# Side-chain edits in a minibinder against an actinomycete GAF domain

A surface that mixes acidic, basic and aromatic side chains with exposed backbone poses an awkward chemical problem. A binder has to cover the nonpolar parts while replacing the water around any polar groups it buries. The site examined here, on a GAF domain-containing protein from Actinomycetes, was such a surface, and the binder was a miniprotein of 68 residues.

Target sequence: MAIPLADGPSFSTGRLFDSTVHDEMLRSTVRLARLTFSAAAASVFLYDKRRDELVFEASSGEGEDHLIGMALPSDRGIAGWVWNTGETIIVRDLQRDSRFDKAFAASTGYVPDEIMAAPLEVGGEALGVLEVLDPRLDRFGDLAAIDMLTELAQQSCAALSLLVAARVMRPATGPELPPLARLEEALRPRDGAHDATVDEFVTALTNLLAKAG

Starting binder: MVLRFRTRSEMRRQLARDFEEILERRRGGDIDEDDERFLLRRFGPENREFILELLERLRRMARNGWFR

In silico complex, binder last:
Amino acid sequence: MAIPLADGPSFSTGRLFDSTVHDEMLRSTVRLARLTFSAAAASVFLYDKRRDELVFEASSGEGEDHLIGMALPSDRGIAGWVWNTGETIIVRDLQRDSRFDKAFAASTGYVPDEIMAAPLEVGGEALGVLEVLDPRLDRFGDLAAIDMLTELAQQSCAALSLLVAARVMRPATGPELPPLARLEEALRPRDGAHDATVDEFVTALTNLLAKAG
Amino acid sequence: MVLRFRTRSEMRRQLARDFEEILERRRGGDIDEDDERFLLRRFGPENREFILELLERLRRMARNGWFR
């Protein structure tokens, strides 16, 4: 089976190891979270150590495009609570919760009634927070919803960690070949033989690199 | 024998729980110097900077009424 799609990404230099794939994983994560819980929105905050802030890096649903780059101090809001405590929580009555930053929520264009949030962690290190607004929890027990969000957060962080590690392991400075050129060489058939495993890998990678919805 | 945590995430969660328990006992809005020394001993000297950084944030959150 040949690689599908005329609109698939090109394997030019730098494409495999740039931030585009990182962004696609984050967008997929928030979209999956929103759909899983039939929520009004889902967002990923990543921690910026230099500014001590939680920064919107991806969002799906209400306010989606306007949120990217907005930031909270790391000790504000439900996101700040999760960041500092490491606790996955569900808050069902935000109007009565002193941790909820209603003014910040209003500035995003959507004020939820409920939030579910979990830390994004990999290898025991916290990277940020996954937050879901107005999830449909009447179909779940709280423990099941927390488990599902935690597993989604863990899976997403593991994938992102692998992408970051791949970039760090292949610097393209000096006389060395660029990372994509090295990958192309490694994938080159030996003795002219076609390798079905390489074809499967390239197909999966091409599909992953195709546009995020 | 010194208790050891395998990850910073485990330490973060345990510190938040310990901090909240101390606040409940005091029925106040902050921990005192003896509480801070207890927590620093509990988490070990190698983690002192990390624990102090987290405590500073938790104390600000407590002053804002988030643990009541």

All structures were computed, and every statement about binding is a prediction from a modeled interface, not a measurement.

In the starting model, binder helix 1 ran along target residues W83 to G86 and reached E121, G124 and E125. Helix 3 faced the target's D75, W81 and N84, and the binder's C-terminal loop lay against W81, S98 and R99. Each candidate was made from the best design up to that point, called the template, and was compared with it.

## Around target residues W81 and N84

Candidate 1, with F67L in the C-terminal loop, was predicted to bind far worse. The binder's F67 had rested against the target's W81, and with leucine the complex could not be modeled reliably. Leucine is hydrophobic but smaller and without a flat ring, so it may have been a poor partner for the tryptophan. The starting design remained the template.

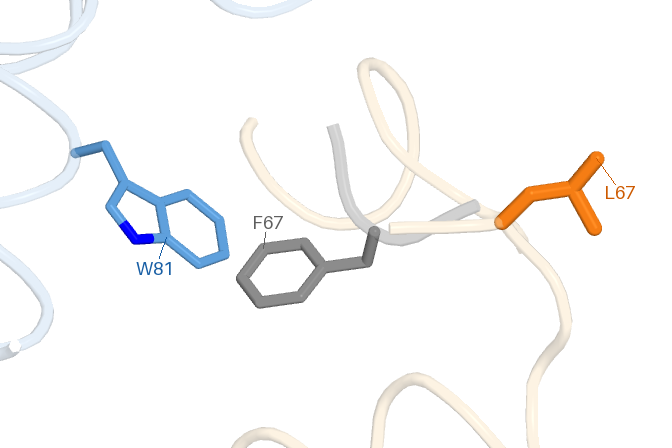
F67L near target W81, with the variant laid onto the earlier pose; in the close-ups, old side chains are gray, new ones orange and target residues blue. Each close-up shows one of several predicted models, with close polar atoms joined by dashes; some don't hold up in repeat predictions, and the text doesn't count them.

Candidate 2 combined R57G and R60N in helix 3 and was expected to bind far worse. Binder R57 had touched and hydrogen-bonded to target N84, while R60 had formed a salt bridge with target D75. No dependable pose emerged without them. The pair removed positive charge and introduced a glycine, which tends to loosen helices, but the damage could not be apportioned. Neither edit was kept.

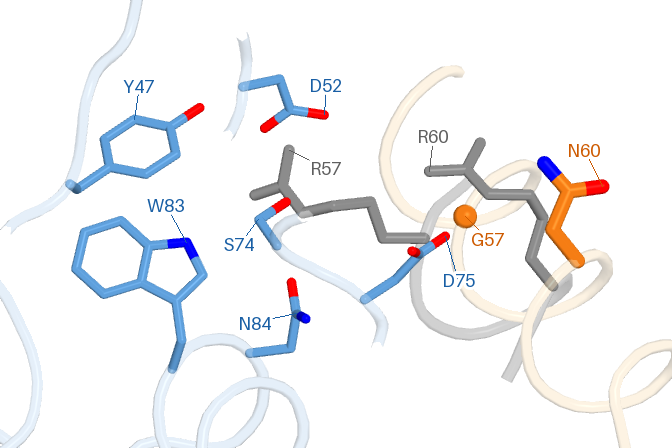
R57G and R60N laid onto the earlier pose, with target residues including D52, D75 and N84.

Candidate 3 carried A16Y in helix 1 and W66E in the C-terminal loop, and it was predicted to bind better. Where alanine had touched only target T85, the tyrosine lay against W81, T85 and E87. Its ring and hydroxyl plausibly suited this partly aromatic, partly polar patch.

The binder's W66 had spread over target D75, R76, G77, W81 and R99 and hydrogen-bonded to the backbone of S98. Glutamate kept only the contact with R99, whose charge it complemented, although no salt bridge was seen. Neither edit could be credited alone, but the tryptophan's broad footprint was evidently dispensable in this combination. Both entered the template.

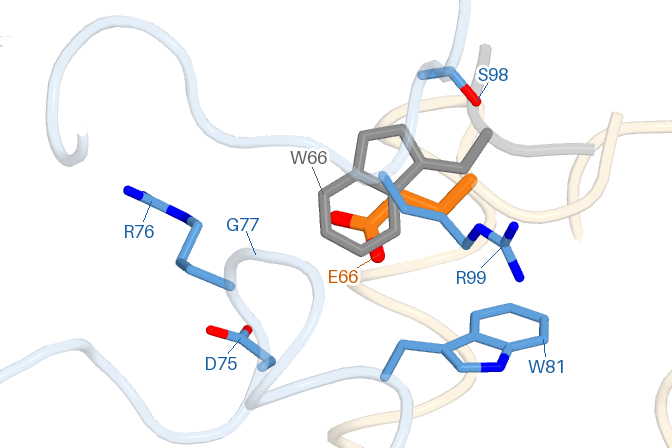
W66E, shown with target D75, R76, G77, W81, S98 and R99.

In candidate 4, the helix 3 edits R57E and L58H were expected to hurt greatly. In the updated template, binder R57 formed a salt bridge with target D52, lay against S74, D75 and N84, and hydrogen-bonded to N84. Binder L58 only grazed N84. The variant could not be placed with confidence. A glutamate between target aspartates would probably be repelled, though the histidine might also have disturbed the binder's own packing. The template was unchanged.

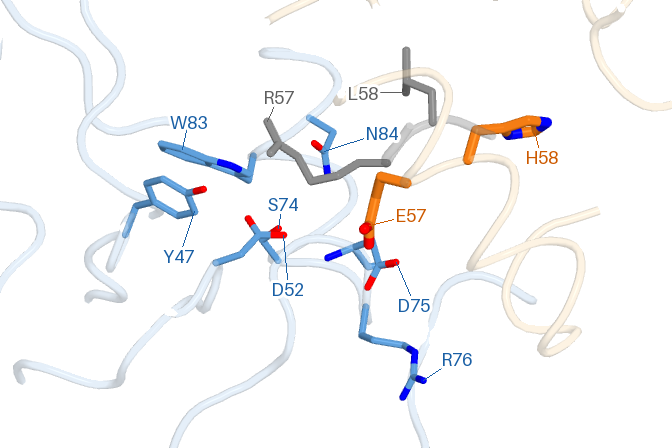
R57E and L58H laid onto the earlier pose, with target residues including D52, S74, D75 and N84.

## Along binder helix 1

Candidate 5, with E21A and E24R, was predicted to bind better. Neither position made a persistent contact with the target before or after, so the contacts did not explain the gain. The pair made the binder more positive, which might have suited the acidic groups of the site, or it might have stabilized the helix. Both edits were carried forward.

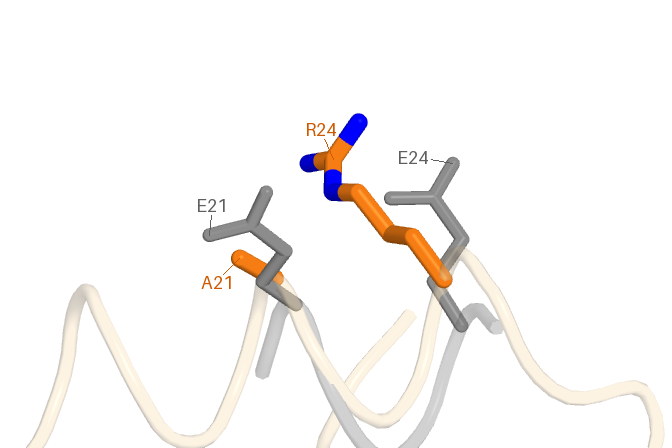
E21A and E24R, with no target residue close enough to be drawn.

L23R, the only edit in candidate 6, was expected to hurt. Neither side chain held a contact with the target, although binder L54 now touched target N84. Replacing a hydrophobic residue with a charged one may have shifted the binder's helices against each other. Since this edit also added positive charge, net charge alone was not a sufficient guide. Leucine was retained.

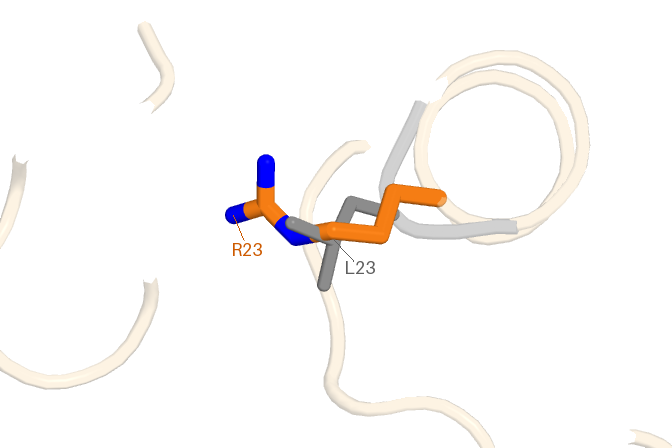
L23R, with no target residue near enough to appear.

Candidate 7 paired Y16G with L23V and was predicted to bind far worse. Binder Y16 had covered target W81, T85 and E87, position 23 had been away from the interface, and the variant yielded no reliable pose. Loss of the tyrosine's surface was the most direct explanation, but glycine and valine are both weaker helix formers than the residues they replaced. The pair was discarded.

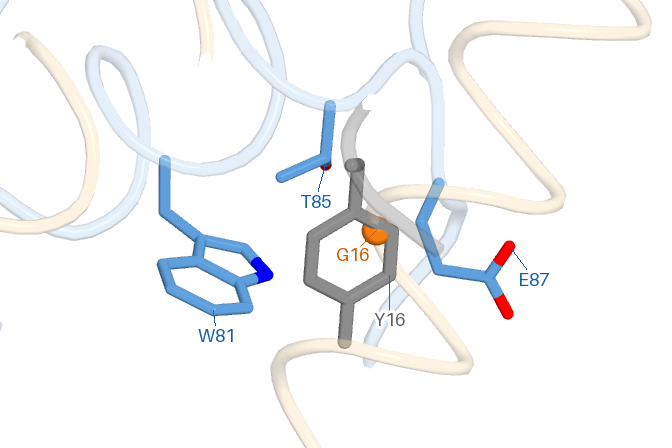
Y16G, shown with target W81, T85 and E87.

## Binder helix 3 and the D75 region of the target

Candidate 8 contained R60N alone and was predicted to bind worse. The salt bridge from binder R60 to target D75 became a hydrogen bond from the asparagine. The contact survived but the charge pairing did not, which suggested that D75 was better served by a long cationic side chain than by a short neutral one. R60 stayed in the template.

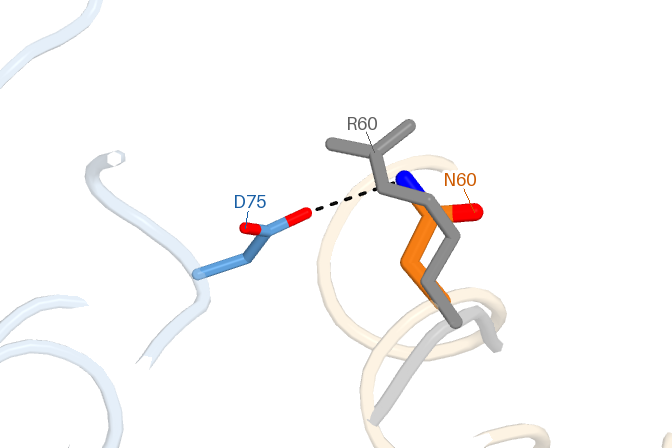
R60N beside target D75.

N64R, in candidate 9, was expected to help. The asparagine had made no lasting contact with the target, whereas the arginine formed a salt bridge with target D75 and a hydrogen bond to its backbone. It also came close to the like charge of target R76, a cost that the new bonds apparently outweighed. With binder R60 and R64 now both engaging D75, this candidate became the template.

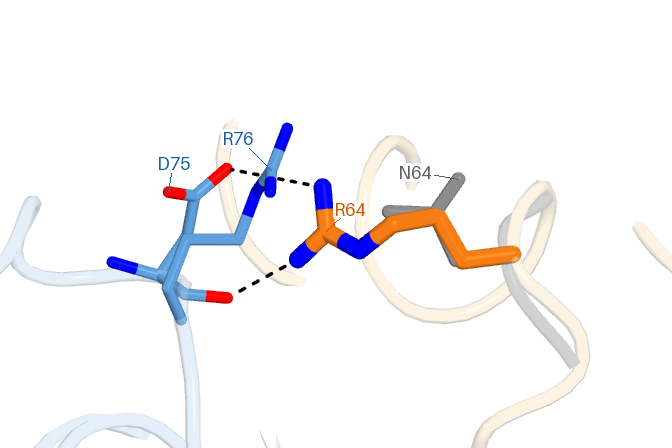
N64R, shown with target D75 and R76.

For candidate 10, which combined R17S in helix 1 with R57P, predicted binding was essentially unchanged. The serine lost the salt bridge that binder R17 had made with target E87. The proline still touched target N84 but gave up the hydrogen bond to it, the salt bridge with D52 and the contact with D75.

The contacts did not account for this tolerance, particularly as proline usually strains a helix. The result did indicate that neither arginine was indispensable in the model. The template was left as it was.

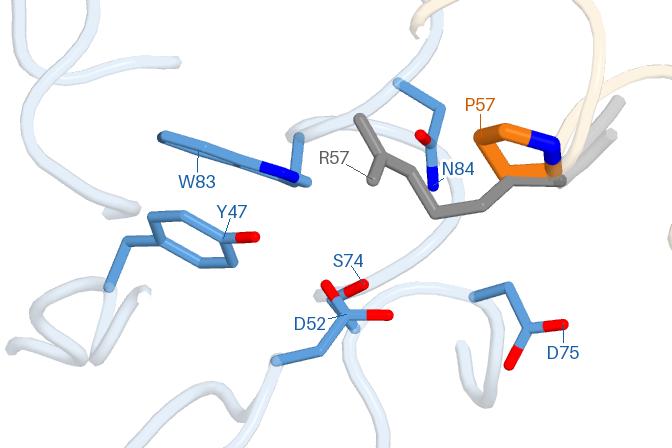
R57P, with target residues including D52, D75 and N84.

Candidate 11, with R57F alone, was expected to bind far worse. The arginine had engaged target D52, D75 and N84, and phenylalanine gave no trustworthy pose. Because proline had been tolerated, loss of the salt bridge was unlikely to be the whole cause. More probably, a bulky, rigid, nonpolar ring fitted badly among these polar groups. The edit was dropped.

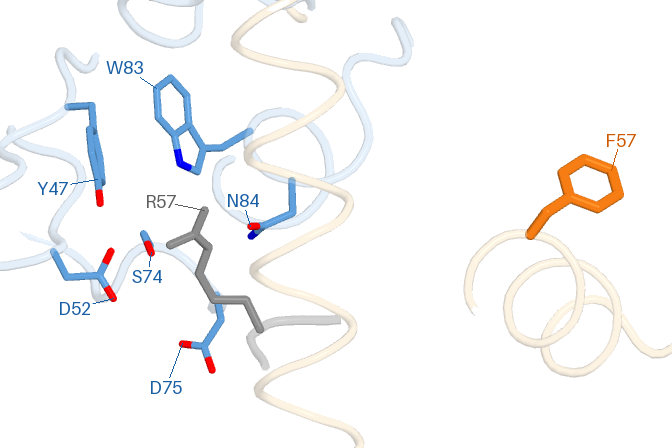
R57F laid onto the earlier pose, with target residues including Y47, D52, D75 and N84.

Candidate 12 made the conservative edits R60K and F67Y and was predicted to bind far worse. Lysine kept the charge but scarcely reached target D75, and the salt bridge disappeared. Tyrosine still lay against target W81, and binder R57 gained a contact with target S74. The lost bridge was the visible defect, perhaps reflecting lysine's shorter reach, but a penalty for the added hydroxyl at position 67 could not be excluded. Neither edit was adopted.

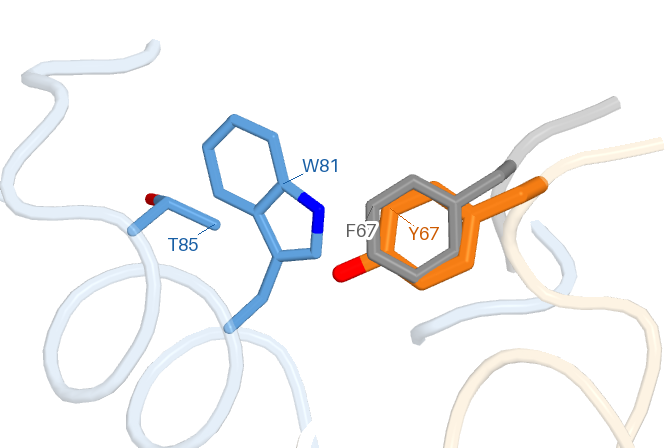
F67Y, shown with target W81 and T85.

In candidate 13, E49R and R57E together were expected to hurt greatly. Binder E49 had made no regular contact with the target, while R57 had paired with target D52, and the variant had no well-defined pose. Both candidates containing R57E therefore behaved alike, consistent with repulsion by target D52 and D75, though the edit was never tested alone. The template was retained.

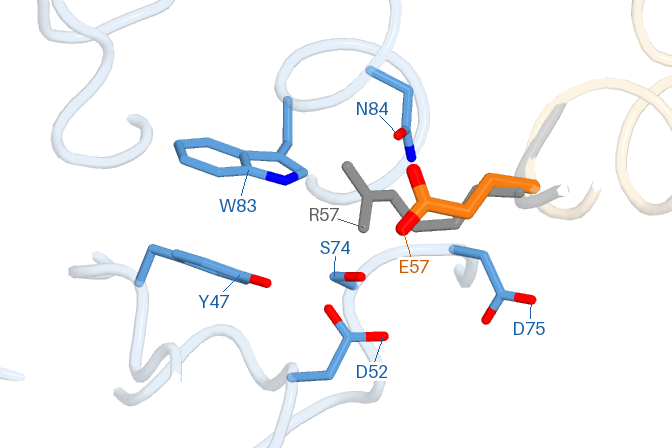
R57E, with target residues including D52, S74, D75 and N84.

E49Q, in candidate 14, was predicted to make little difference. Neither glutamate nor glutamine engaged the target consistently, and the only contact gained was between binder R57 and target S74. The charge at this peripheral position seemed to matter little, and the edit was not carried forward.

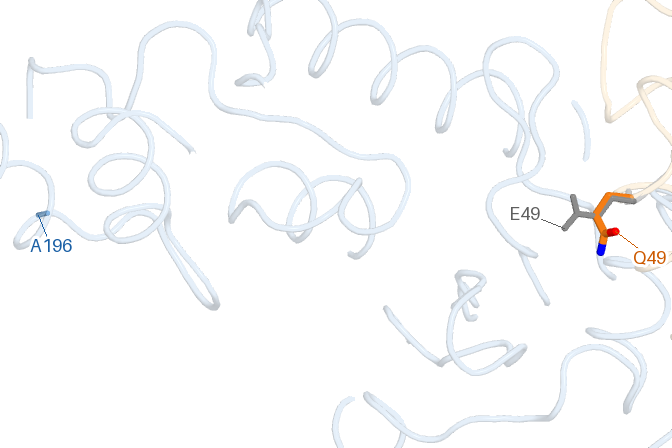
E49Q, shown with target A196.

## Helix 1 and the C-terminal end of the binder

Candidate 15, with R13L and F67M, was predicted to bind far worse. Binder R13 had lain against target G86, hydrogen-bonded to its backbone and formed a salt bridge with E121. Leucine, which can make neither bond, merely touched target E87. Methionine at position 67 only brushed target W81 and T85.

Binder E66 gained a backbone hydrogen bond to target W81 and a contact with S98, but these did not compensate. Either the lost polar bonds or the lost ring could have been responsible, and both edits were discarded.

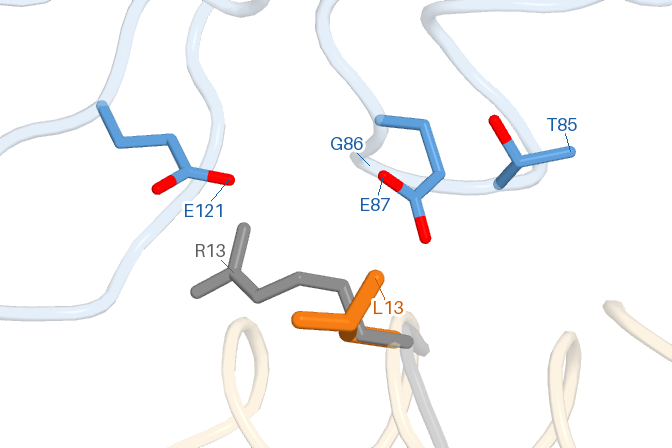
R13L, shown with target T85, G86, E87 and E121.

S9A and R60Y, combined in candidate 16, were expected to hurt greatly. Alanine kept the backbone-to-backbone hydrogen bond with target G124 and touched G124 and E121, but it lost the bonds that the serine hydroxyl had made to both. Tyrosine rested on target D75 without pairing with its charge, and the salt bridge from binder R64 to D75 vanished as well. Polar interactions were thus lost in separate regions, and their shares could not be distinguished. The template was unchanged.

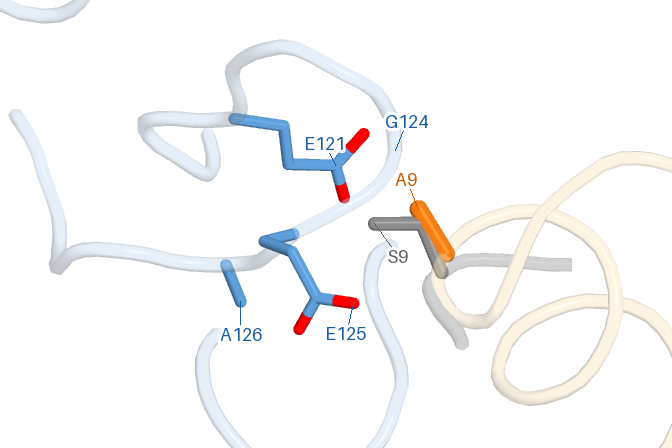
S9A, shown with target E121, G124, E125 and A126.

Candidate 17 carried R17K and F67R and was predicted to bind far worse. Lysine did not maintain the salt bridge to target E87, and arginine at position 67 left target W81 without finding another stable partner. New contacts from binder R12 to target W83 and from R57 to S74 did not offset this. Since the E87 bridge had been lost without evident cost in candidate 10, removal of the phenylalanine was the likelier cause. Neither edit was kept.

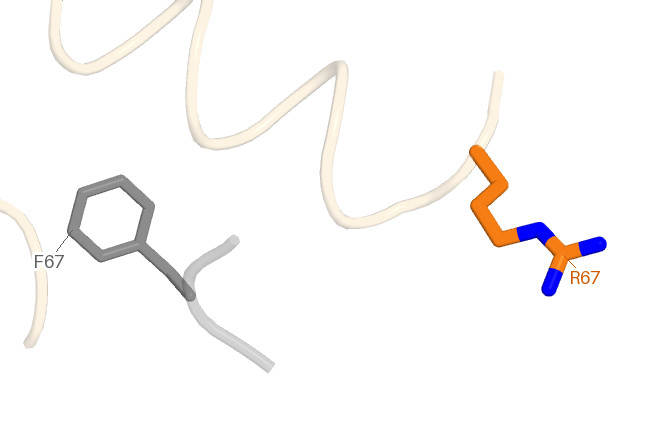
F67R, with the old binder laid onto the new pose and no target residue close enough to be drawn.

## The resulting interface

The best design was candidate 9, which carried A16Y, E21A, E24R, N64R and W66E. It was predicted to bind far better than the starting design, and its interface was modeled with confidence.

Final binder: MVLRFRTRSEMRRQLYRDFEAILRRRRGGDIDEDDERFLLRRFGPENREFILELLERLRRMARRGEFR

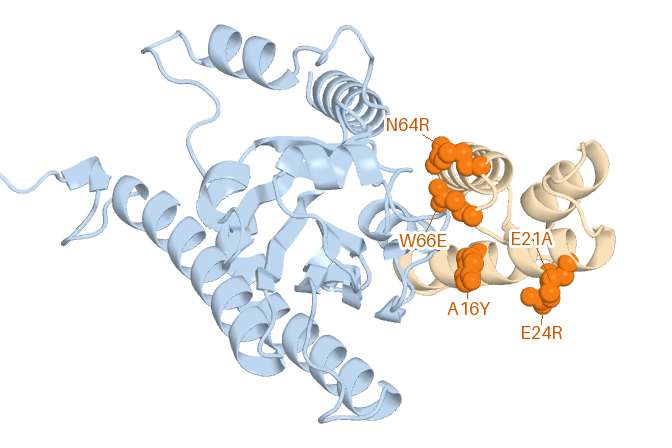
The whole final complex, with the target in pale blue, the binder in pale orange and the side chains that differ from the start as orange spheres.

The predictions favored aromatic packing around target W81, supplied by binder F67 and Y16 and supported by M61. Every candidate that replaced F67 was expected to bind far worse, although only leucine was tested alone. The case for Y16 rested on paired edits. Position 66 did not need a large ring, as glutamate beside target R99 was accepted along with Y16.

At target D75, the predictions favored arginine at both binder positions 60 and 64, each supported by a single edit. Arginine also suited position 57, near target D52 and N84, though proline was tolerated there. Phenylalanine was disfavored at that position, as were the combinations containing glutamate or glycine.

On helix 1, the favored arrangement kept the S9 hydroxyl and the R13 guanidinium bonded to target E121 and the nearby backbone, although neither was tested in isolation. R12 bonded to the backbone of target W83 but was never varied. Positions 17 and 49 appeared more permissive, and away from the interface the predictions favored A21 with R24, and leucine over arginine at position 23. The main changes to avoid were removing the rings beside target W81, giving up the arginine pairings with D75, and placing an acid or a bulky nonpolar ring between D52 and D75.